# Reading a nanobody interface, substitution by substitution

The starting design is a 114-residue nanobody that meets its target with all three CDR loops and part of its framework. The target is a Dyella protein annotated as containing a disulphide bond isomerase DsbC/G N-terminal domain.

Target sequence: MRRRNTMLHALTLFLAFSGAAAAASPTPCDGVDRHLTDSQKAQWAAPIAKQFGVAKVDVLQSFAYGHWRIVYAATHETDEVFLFYAGDPTTSRYVTLWGGAAMEDEEAEIRAWALKDAPGIPERLAACFAWHVSKHRDM

Starting nanobody: QVQLVESGGGLVQVGGSLRLSCVVSGSIPDNSFLGWYRQAPGKRREMVADIFSSFSILYAGSVKGRFTISRDNAKKTSYLQMNNVKPEDTGVYYCRLLQDDEYWGQGTQVTVSS

Co-folded model of the target and the binder:
């Protein structure tokens, strides 16, 4: 009679349920490029400060889709501001801006505003902006 | 050729009110910013207020709650209503139109006296 290693213990069997790290839920900002490098911050600060008419700007966030870009900036003289560009901030001027607070129930109104005051803005970028400022400003 | 002419400046007592007007010689473009800036002696020109639309308005922190900017494109005019003025509001106030190019007025003096 041969001894079989029957310590198959089913135990080891399913314990490698690698819990898939739950993917982040889809958001209106999916597909919007949120990358912002120190090089971009350095390149955009002076042109934006000149366009806006303040001494200094710190670039804090960027939201890009298509050829459009929204830049979030500290002006040190006003509330922090979202500047809407239909192009590169170094070679074009912002077409509209948003400053101040947004309430959670204003998302639809803010999206409608962006589509109206930034004509030609991609719907995805307008939706991302409205969602961001009303619900997720620090993302 | 666009020209901007400010008016309504002058002497005002602390806590008083003053209304500045800026008349634009041409039509005001729909997609433009109308702003007010000020410069005190020995200081750089600073933003006071800027308006694109009724939902796109920005104020300097030092004037928020006391000053109101508005625009009337039919009258080709930007207004700055200054309430509860303080000595630090003294300076030359300039109107700005920003579109593709930037246009400035000649300025109007505001002096806040005690």
């Amino acid at each position: 009679m041969r001894r079989r290693n029957t310590m198959l213990h089913a135990l080891t069997l399913f314990l490698a349920f690698s819990g898939a790290a739950a993917a982040a839920s889809p958001t209106p900002c999916d597909g919007v490029d949120r990358h912002l490098t120190d090089s971009q911050k350095a390149q955009w600060a002076a042109p934006i400060a000149k366009q806006f008419g303040v001494a200094k700007v710190d670039v804090l966030q960027s939201f890009a889709y298509g050829h459009w870009r929204i830049v979030y900036a500290a002006t040190h003289e006003t509330d922090e501001v979202f500047l809407f560009y239909a192009g590169d901030p170094t070679t074009s001027r912002y077409v509209t801006l948003w400053g101040g607070a947004a309430m959670e129930d204003e998302e639809a109104e803010i999206r409608a505003w962006a589509l109206k005051d930034a004509p030609g803005i991609p719907e995805r970028l307008a939706a991302c902006f409205a969602w961001h400022v009303s619900k997720h400003r620090d993302m | 050729q666009v020209q901007l002419v400010e008016s309504g400046g002058g002497l005002v007592q602390v806590g008083g009110s003053l209304r500045l007007s800026c008349v634009v010689s041409g039509s005001i473009p729909d997609n433009s910013f109308l702003g007010w800036y000020r410069q005190a002696p020995g200081k750089r020109r600073e933003m006071v207020a800027d308006i694109f639309s009724s939902f796109s308005i920005l104020y300097a922190g030092s004037v928020k709650g006391r000053f109101t900017i508005s625009r009337d494109n039919a009258k080709k005019t930007s207004y700055l209503q200054m309430n509860n003025v303080k000595p630090e509001d003294t300076g030359v106030y300039y109107c700005r139109l920003l579109q593709d190019d930037e246009y400035w007025g000649q300025g109007t003096q505001v002096t806040v006296s005690s």

Residues are numbered sequentially along each chain, without an antibody numbering scheme. The nanobody's Phe33 lies along target residues Tyr94 to Leu97, and CDR2 reaches from that strand to a helix bearing Trp113 and Asp117. Framework residues and CDR3 approach the target's Gln51 to Ala55, with further contacts at its Glu77 to Asp79 loop and Arg93.

All structures and binding changes here are computed predictions, with no laboratory measurement behind them. Each design is compared with the working design, the best so far, which is initially the starting nanobody.

## F52W and S56R

Problem: In CDR2, Phe52 rests against the target's Val95, Thr96 and Asp117, while Ser56 hydrogen-bonds to the backbone of target Leu97. What happens when both grow, to tryptophan and arginine?

Solution: The pair is predicted to be very harmful and is dropped. No reliable bound arrangement emerges, so new contacts cannot be read. Crowding is plausible, but this design cannot say which substitution is responsible.

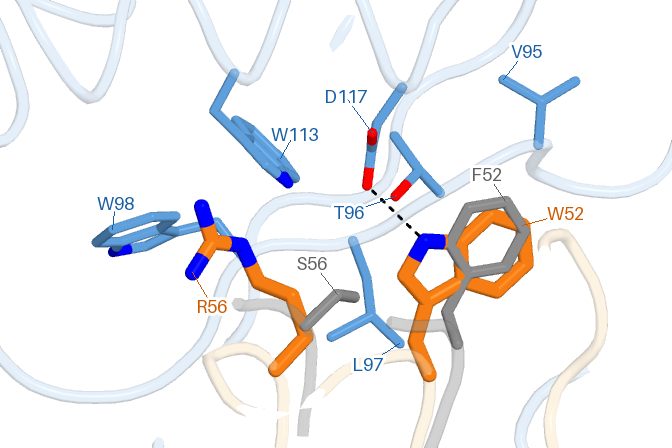
F52W and S56R near target Val95 to Trp98, Trp113 and Asp117, with old side chains gray, new ones orange and target residues blue. Only one of the repeated predictions is pictured each time, with dashes for its possible hydrogen bonds; the text goes by what most predictions agree on, which may be fewer bonds.

## S53I and R96M

Problem: Ser53 in CDR2 hydrogen-bonds to target Asp117, and Arg96 in CDR3 to the backbone of target Gln51. Can isoleucine and methionine stand in for them?

Solution: Together they are predicted to be severely harmful, leaving the binder's placement uncertain. Neither new side chain can donate a hydrogen bond, and either loss might explain the result.

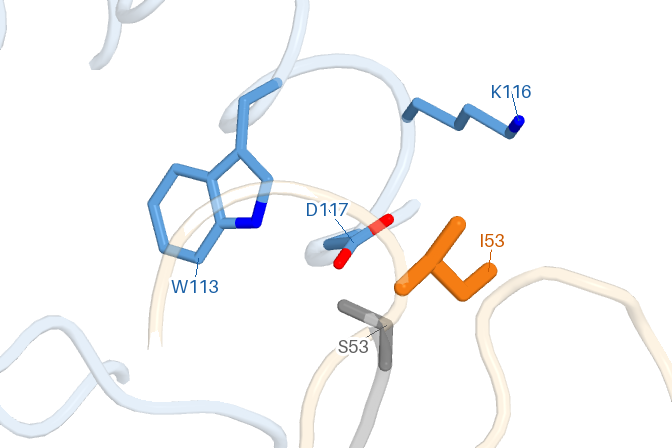
S53I beside target Trp113, Lys116 and Asp117.

## L58Y

Problem: Leu58 in CDR2 nestles against the target's Phe52, Thr78 and Val81. How does tyrosine fare in this largely nonpolar spot?

Solution: The prediction is one of great harm, with no trustworthy complex. A rigid ring tipped with a hydroxyl probably needs more room than the site offers.

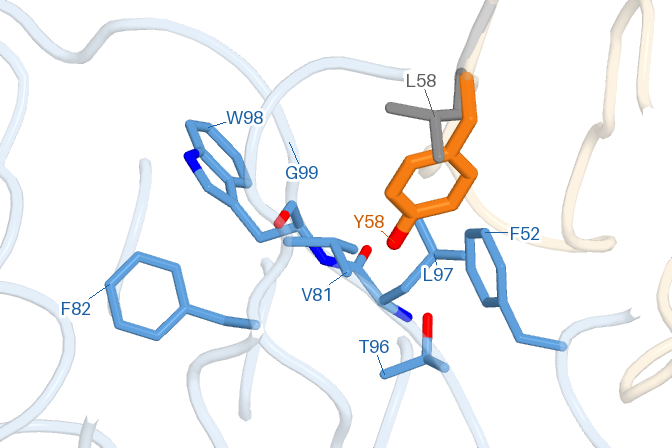
L58Y laid onto the earlier design's pose, among target Phe52, Val81, Phe82 and Thr96 to Gly99.

## F52P

Problem: The binder's Phe52 spreads its ring over target Val95, Thr96 and Asp117. What does proline do here?

Solution: Proline is predicted to be highly harmful, and the binder finds no dependable position. It removes the broad aromatic face and constrains the backbone, so both packing and the shape of CDR2 may suffer.

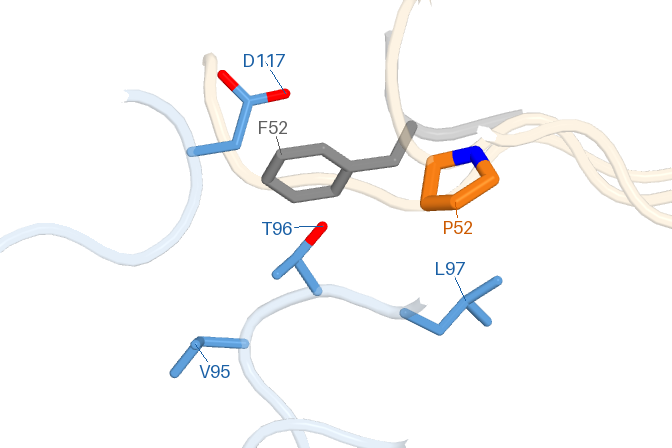
F52P next to target Val95, Thr96, Leu97 and Asp117.

## F52Y

Problem: Suppose the same Phe52, still against target Val95, Thr96 and Asp117, gains a hydroxyl. What follows?

Solution: Tyrosine is predicted to be harmless but no real gain, so phenylalanine stays. Tyr52 keeps the packing and adds hydrogen bonds to the backbone of target Val95 and Asp117. Those bonds may only repay the cost of taking the hydroxyl out of water.

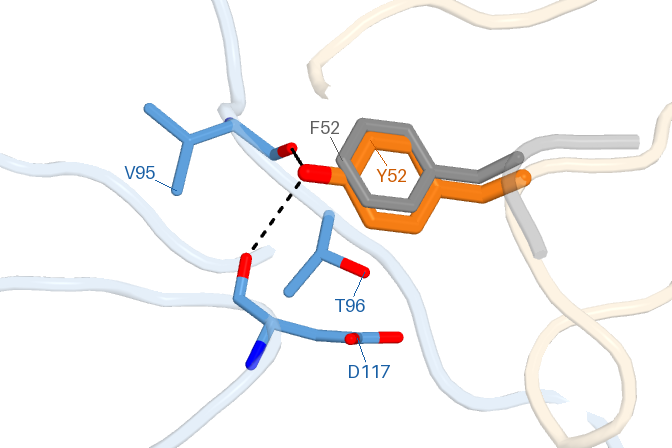
F52Y with target Val95, Thr96 and Asp117.

## R96L

Problem: The binder's Arg96 reaches the backbone of target Gln51 with a hydrogen bond. What if it alone becomes leucine?

Solution: A very harmful effect is predicted, with no convincing docked structure. Leucine is shorter, uncharged and has no side-chain donor, which suggests that arginine's polar reach matters.

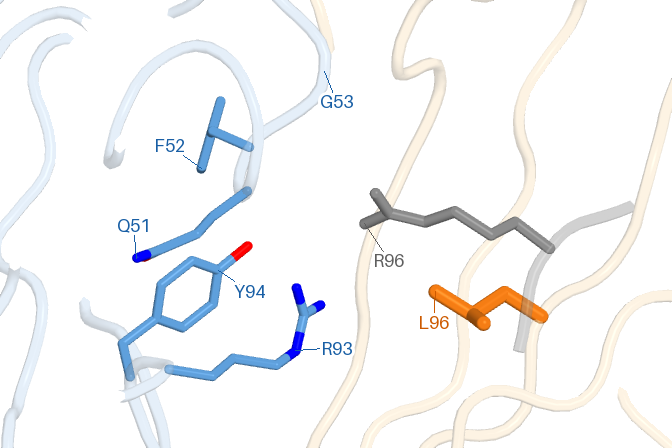
R96L near target Gln51 to Gly53, Arg93 and Tyr94.

## S56T

Problem: Ser56 of the binder bonds to the backbone of target Leu97. Threonine keeps the hydroxyl and adds a methyl group. How much does that matter?

Solution: It is predicted to be severely harmful, and the bound orientation becomes unreliable. The branch may crowd the target strand or turn the hydroxyl away from its partner. Chemical similarity does not guarantee a fit.

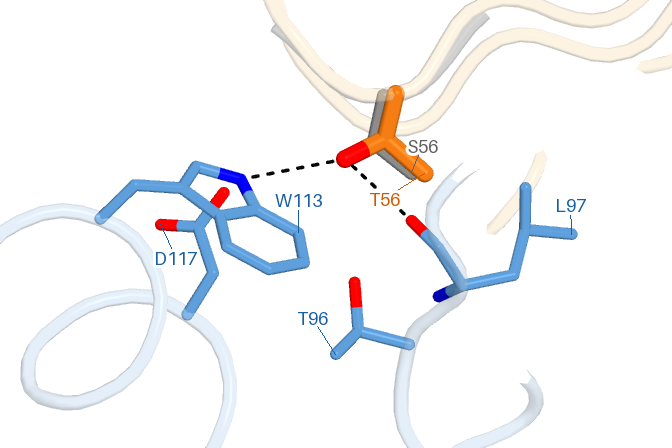
S56T beside target Thr96, Leu97, Trp113 and Asp117.

## S53N and D100W

Problem: The binder's Ser53 bonds to target Asp117, and Asp100 in CDR3 uses its backbone to bond to target Arg93. What do asparagine and tryptophan bring?

Solution: This combination is predicted to be harmful and is set aside. Asn53 retains the bond to Asp117, whereas Trp100 only grazes Arg93. The lost bond, or the lost negative charge near arginine, could be the cause, though neither substitution is isolated.

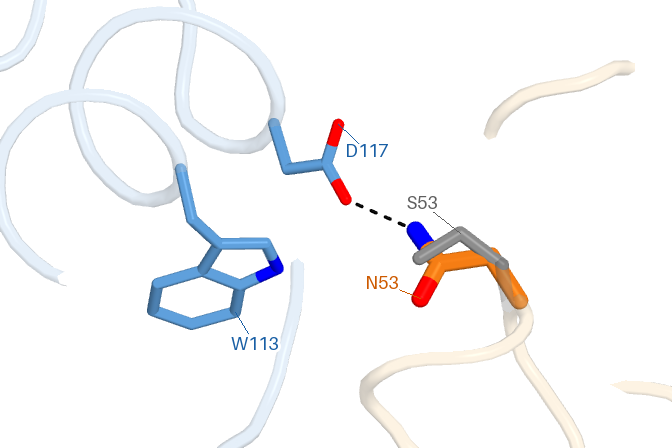
S53N with target Trp113 and Asp117.

## L58H

Problem: Histidine offers a smaller ring than tyrosine. How does it serve in place of the binder's Leu58, against target Phe52, Thr78 and Val81?

Solution: Histidine is predicted to be strongly harmful, yielding no credible complex. Both rings tried here are flat and carry polar atoms, so the site seems to prefer an aliphatic side chain.

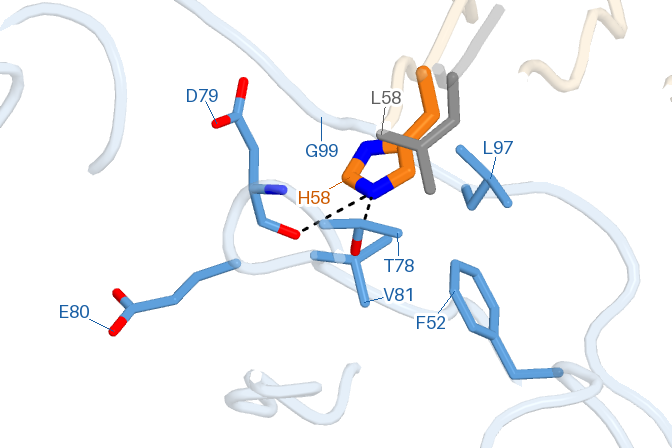
L58H among target Phe52, Thr78 to Val81, Leu97 and Gly99.

## R96N

Problem: Asparagine can donate hydrogen bonds. Can it take over from the binder's Arg96 at the backbone of target Gln51?

Solution: The substitution is predicted to be very harmful, with the binder's position again unresolved. Taken with leucine, this suggests that the position needs arginine's length, its charge, or both.

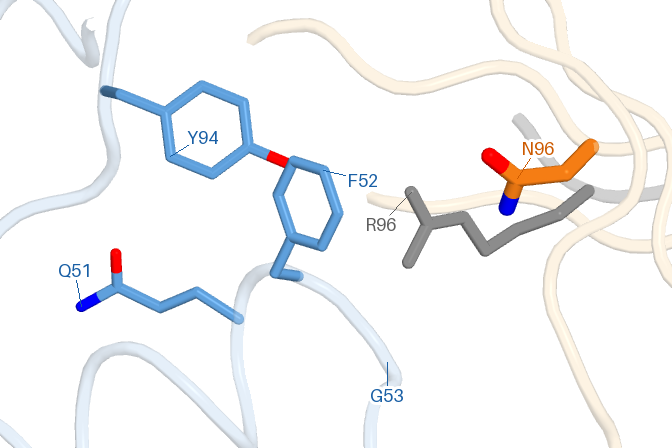
R96N near target Gln51, Phe52, Gly53 and Tyr94.

## S56R

Problem: What happens when arginine replaces the binder's Ser56, the partner of target Leu97's backbone, with nothing else changed?

Solution: On its own it is predicted to be highly harmful, and no secure binding arrangement appears. As with threonine, space is the likely problem. S56R could account for the result of its earlier pairing with F52W, leaving that tryptophan's own effect unknown.

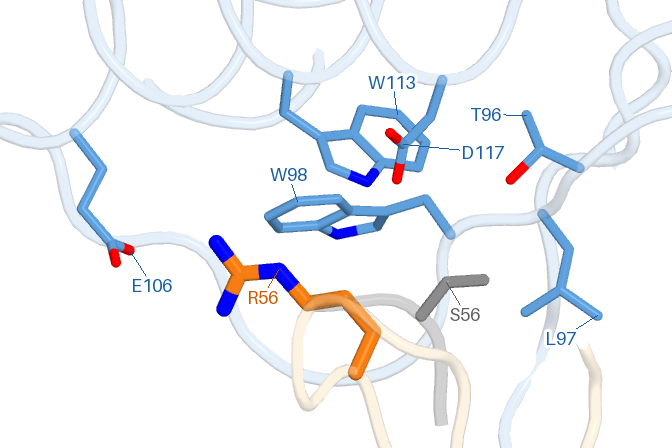
S56R with target Thr96 to Trp98, Glu106, Trp113 and Asp117.

## F55W and S56I

Problem: Phe55 in CDR2 leans on target Trp113, next to Ser56 and its bond to target Leu97. How do tryptophan and isoleucine fare together?

Solution: Great harm is predicted, without a believable complex. Isoleucine is branched like threonine and lacks the hydroxyl, making it the likelier culprit, but F55W cannot be judged separately.

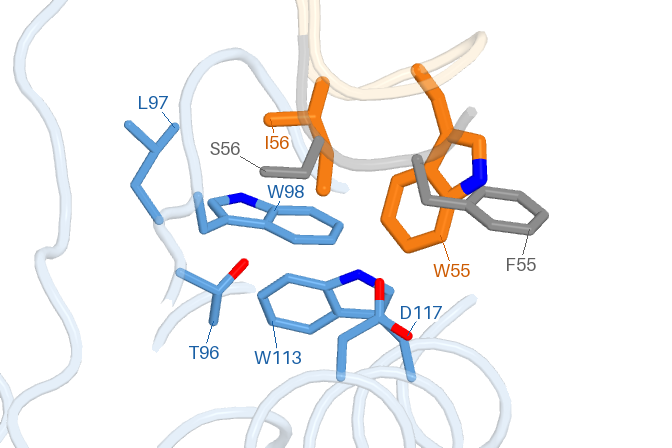
F55W and S56I near target Thr96 to Trp98, Trp113 and Asp117.

## Y59Q

Problem: Tyr59 in CDR2 only brushes the target's Glu77, Thr78 and Asp79. What changes with glutamine?

Solution: Glutamine is predicted to be harmless, with no clear benefit, and is not adopted. It stays just as marginal to that loop, while the binder's Ser56 picks up contact with target Trp113. This side chain appears to contribute little directly.

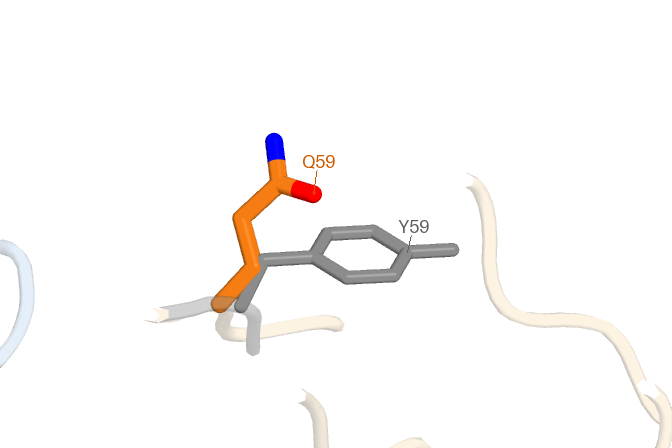
Y59Q, with no target residue close enough to be drawn.

## N31V

Problem: Asn31 in CDR1 makes only glancing contact with target Pro119. What does a nonpolar valine do?

Solution: Valine is predicted to be harmful, so asparagine remains. Val31 merely skims target Val95, and such faint contacts do not explain the decline.

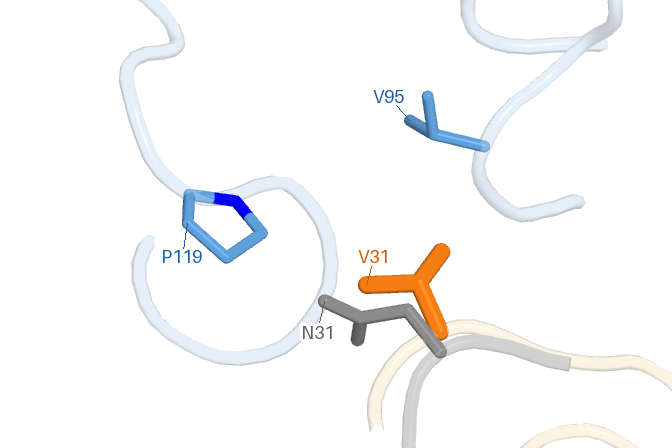
N31V near target Val95 and Pro119.

## F55R

Problem: The binder's Phe55 lies against target Trp113. What comes of exchanging its ring for arginine?

Solution: F55R is predicted to be very helpful and enters the working design. Arg55 packs against target Trp98 and Trp113 and forms salt bridges with Glu106 and Glu109. Elsewhere, the binder's Ser56 gains a hydrogen bond to target Thr96 and contact with Trp113, and its Lys64 settles against target Asp79. Arginine likely suits this patch because its flat, positive tip can lie against aromatic rings while pairing with acids.

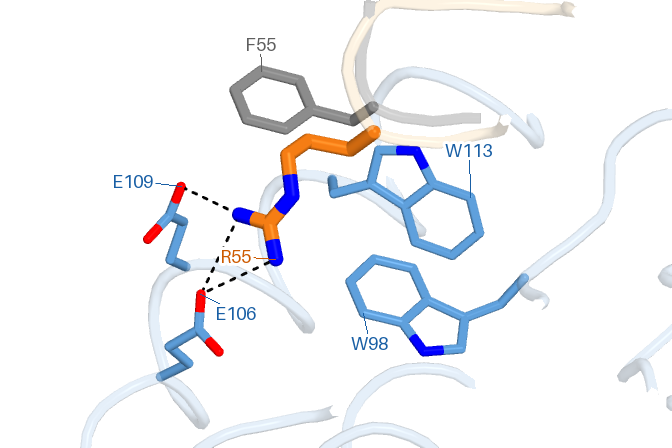
F55R with target Trp98, Glu106, Glu109 and Trp113.

## Y59F

Problem: With Arg55 in place, the binder's Tyr59 still sits at the fringe of target Glu77 to Asp79. Does removing its hydroxyl matter?

Solution: The change is predicted to be harmless and essentially neutral, so tyrosine stays. Phe59 is equally peripheral. The binder's Leu98 gains contact with target Tyr94, while its Lys64 loses packing against Asp79. As with glutamine, little seems to depend on this position.

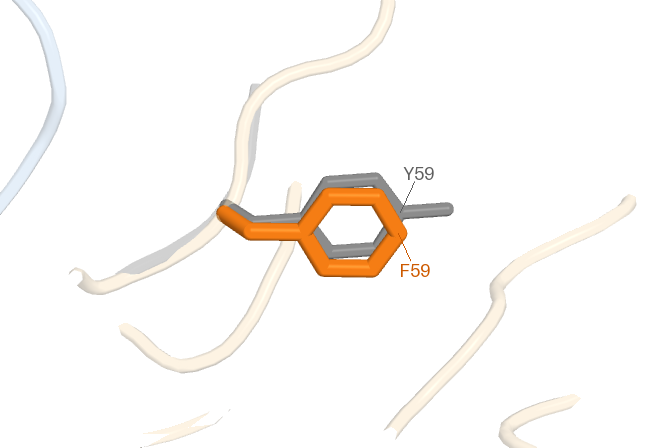
Y59F, which has no target residue near enough to show.

## L58V

Problem: In the working design, Leu58 touches target Phe52, Thr78, Val81 and Gly99. What if it shortens to valine?

Solution: Valine is predicted to be helpful and is carried forward alongside Arg55. It keeps the first three contacts and trades Gly99 for target Leu97. Given the results with tyrosine and histidine, the site probably has limited room, and a compact aliphatic group lets CDR2 seat more comfortably.

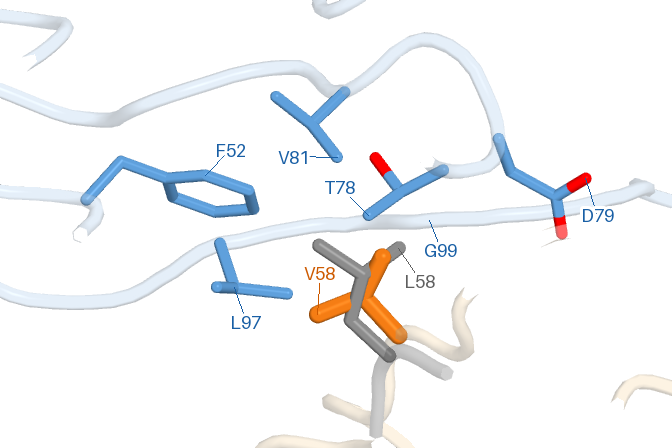
L58V among target Phe52, Thr78, Asp79, Val81, Leu97 and Gly99.

## N31R and L98A

Problem: The binder's Asn31 now has no consistent target contact, and Leu98 in CDR3 rests on target Arg93. What do arginine and alanine do, respectively?

Solution: The pair is predicted to be helpful and joins the working design. Arg31 hydrogen-bonds to the backbone of target Asp117 and packs against Pro119. Ala98 hardly reaches Arg93, and the binder's Arg96 now lies near that like charge. Arginine may supply the reach and donor that valine lacks, but the gain belongs to the pair, since neither is tested alone.

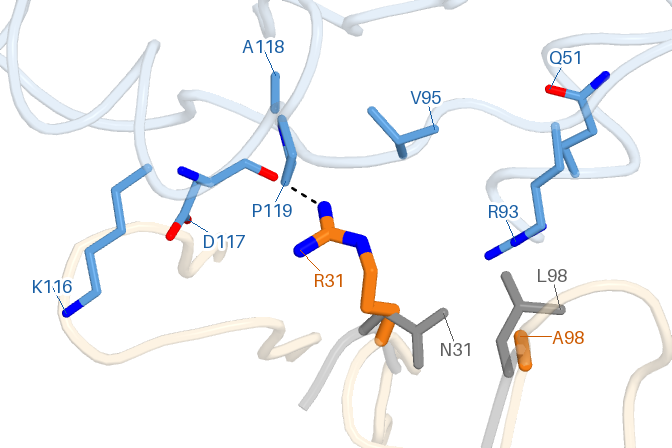
N31R and L98A with target Gln51, Arg93, Val95 and Lys116 to Pro119.

## What this target wants from a binder

The best design overall carries N31R, F55R, L58V and L98A. It is predicted to bind far better than the start, with a confidently modelled interface.

Final nanobody: QVQLVESGGGLVQVGGSLRLSCVVSGSIPDRSFLGWYRQAPGKRREMVADIFSSRSIVYAGSVKGRFTISRDNAKKTSYLQMNNVKPEDTGVYYCRLAQDDEYWGQGTQVTVSS

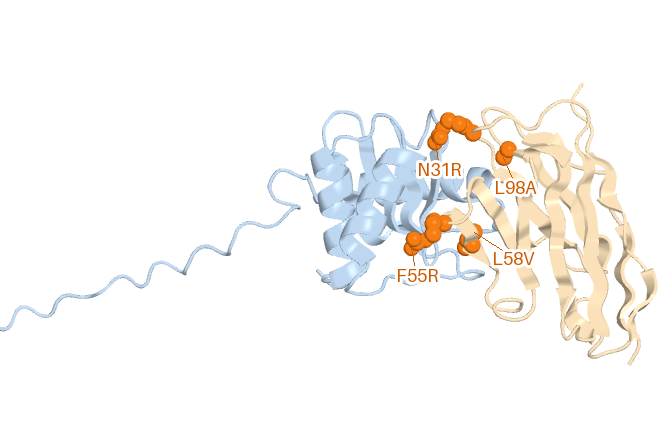
The whole final complex, with the target pale blue, the binder pale orange and side chains that differ from the start as orange spheres.

The predictions favor an interface centred on CDR2. Binder position 55 suits arginine, which in the final design contacts target Trp98 and Trp113 and keeps its salt bridge to Glu106. Position 56 suits a small serine, bonded to target Thr96 and Leu97. Position 58 favors a compact aliphatic residue against target Phe52, Thr78, Val81 and Leu97, and position 52 accepts phenylalanine or tyrosine.

Beyond CDR2, they favor keeping Arg96 for the backbone of target Gln51, and adding Arg31 together with Ala98. The binder's Ser53 bond to Asp117, Phe33 on the target strand, and framework contacts from Tyr37, Met47, Gly61 and Lys64 persist, though their individual importance is untested. Position 59 is tolerant.

The predictions disfavor larger or branched residues at 56, polar rings at 58, proline at 52, valine at 31, and shorter, uncharged replacements at 96.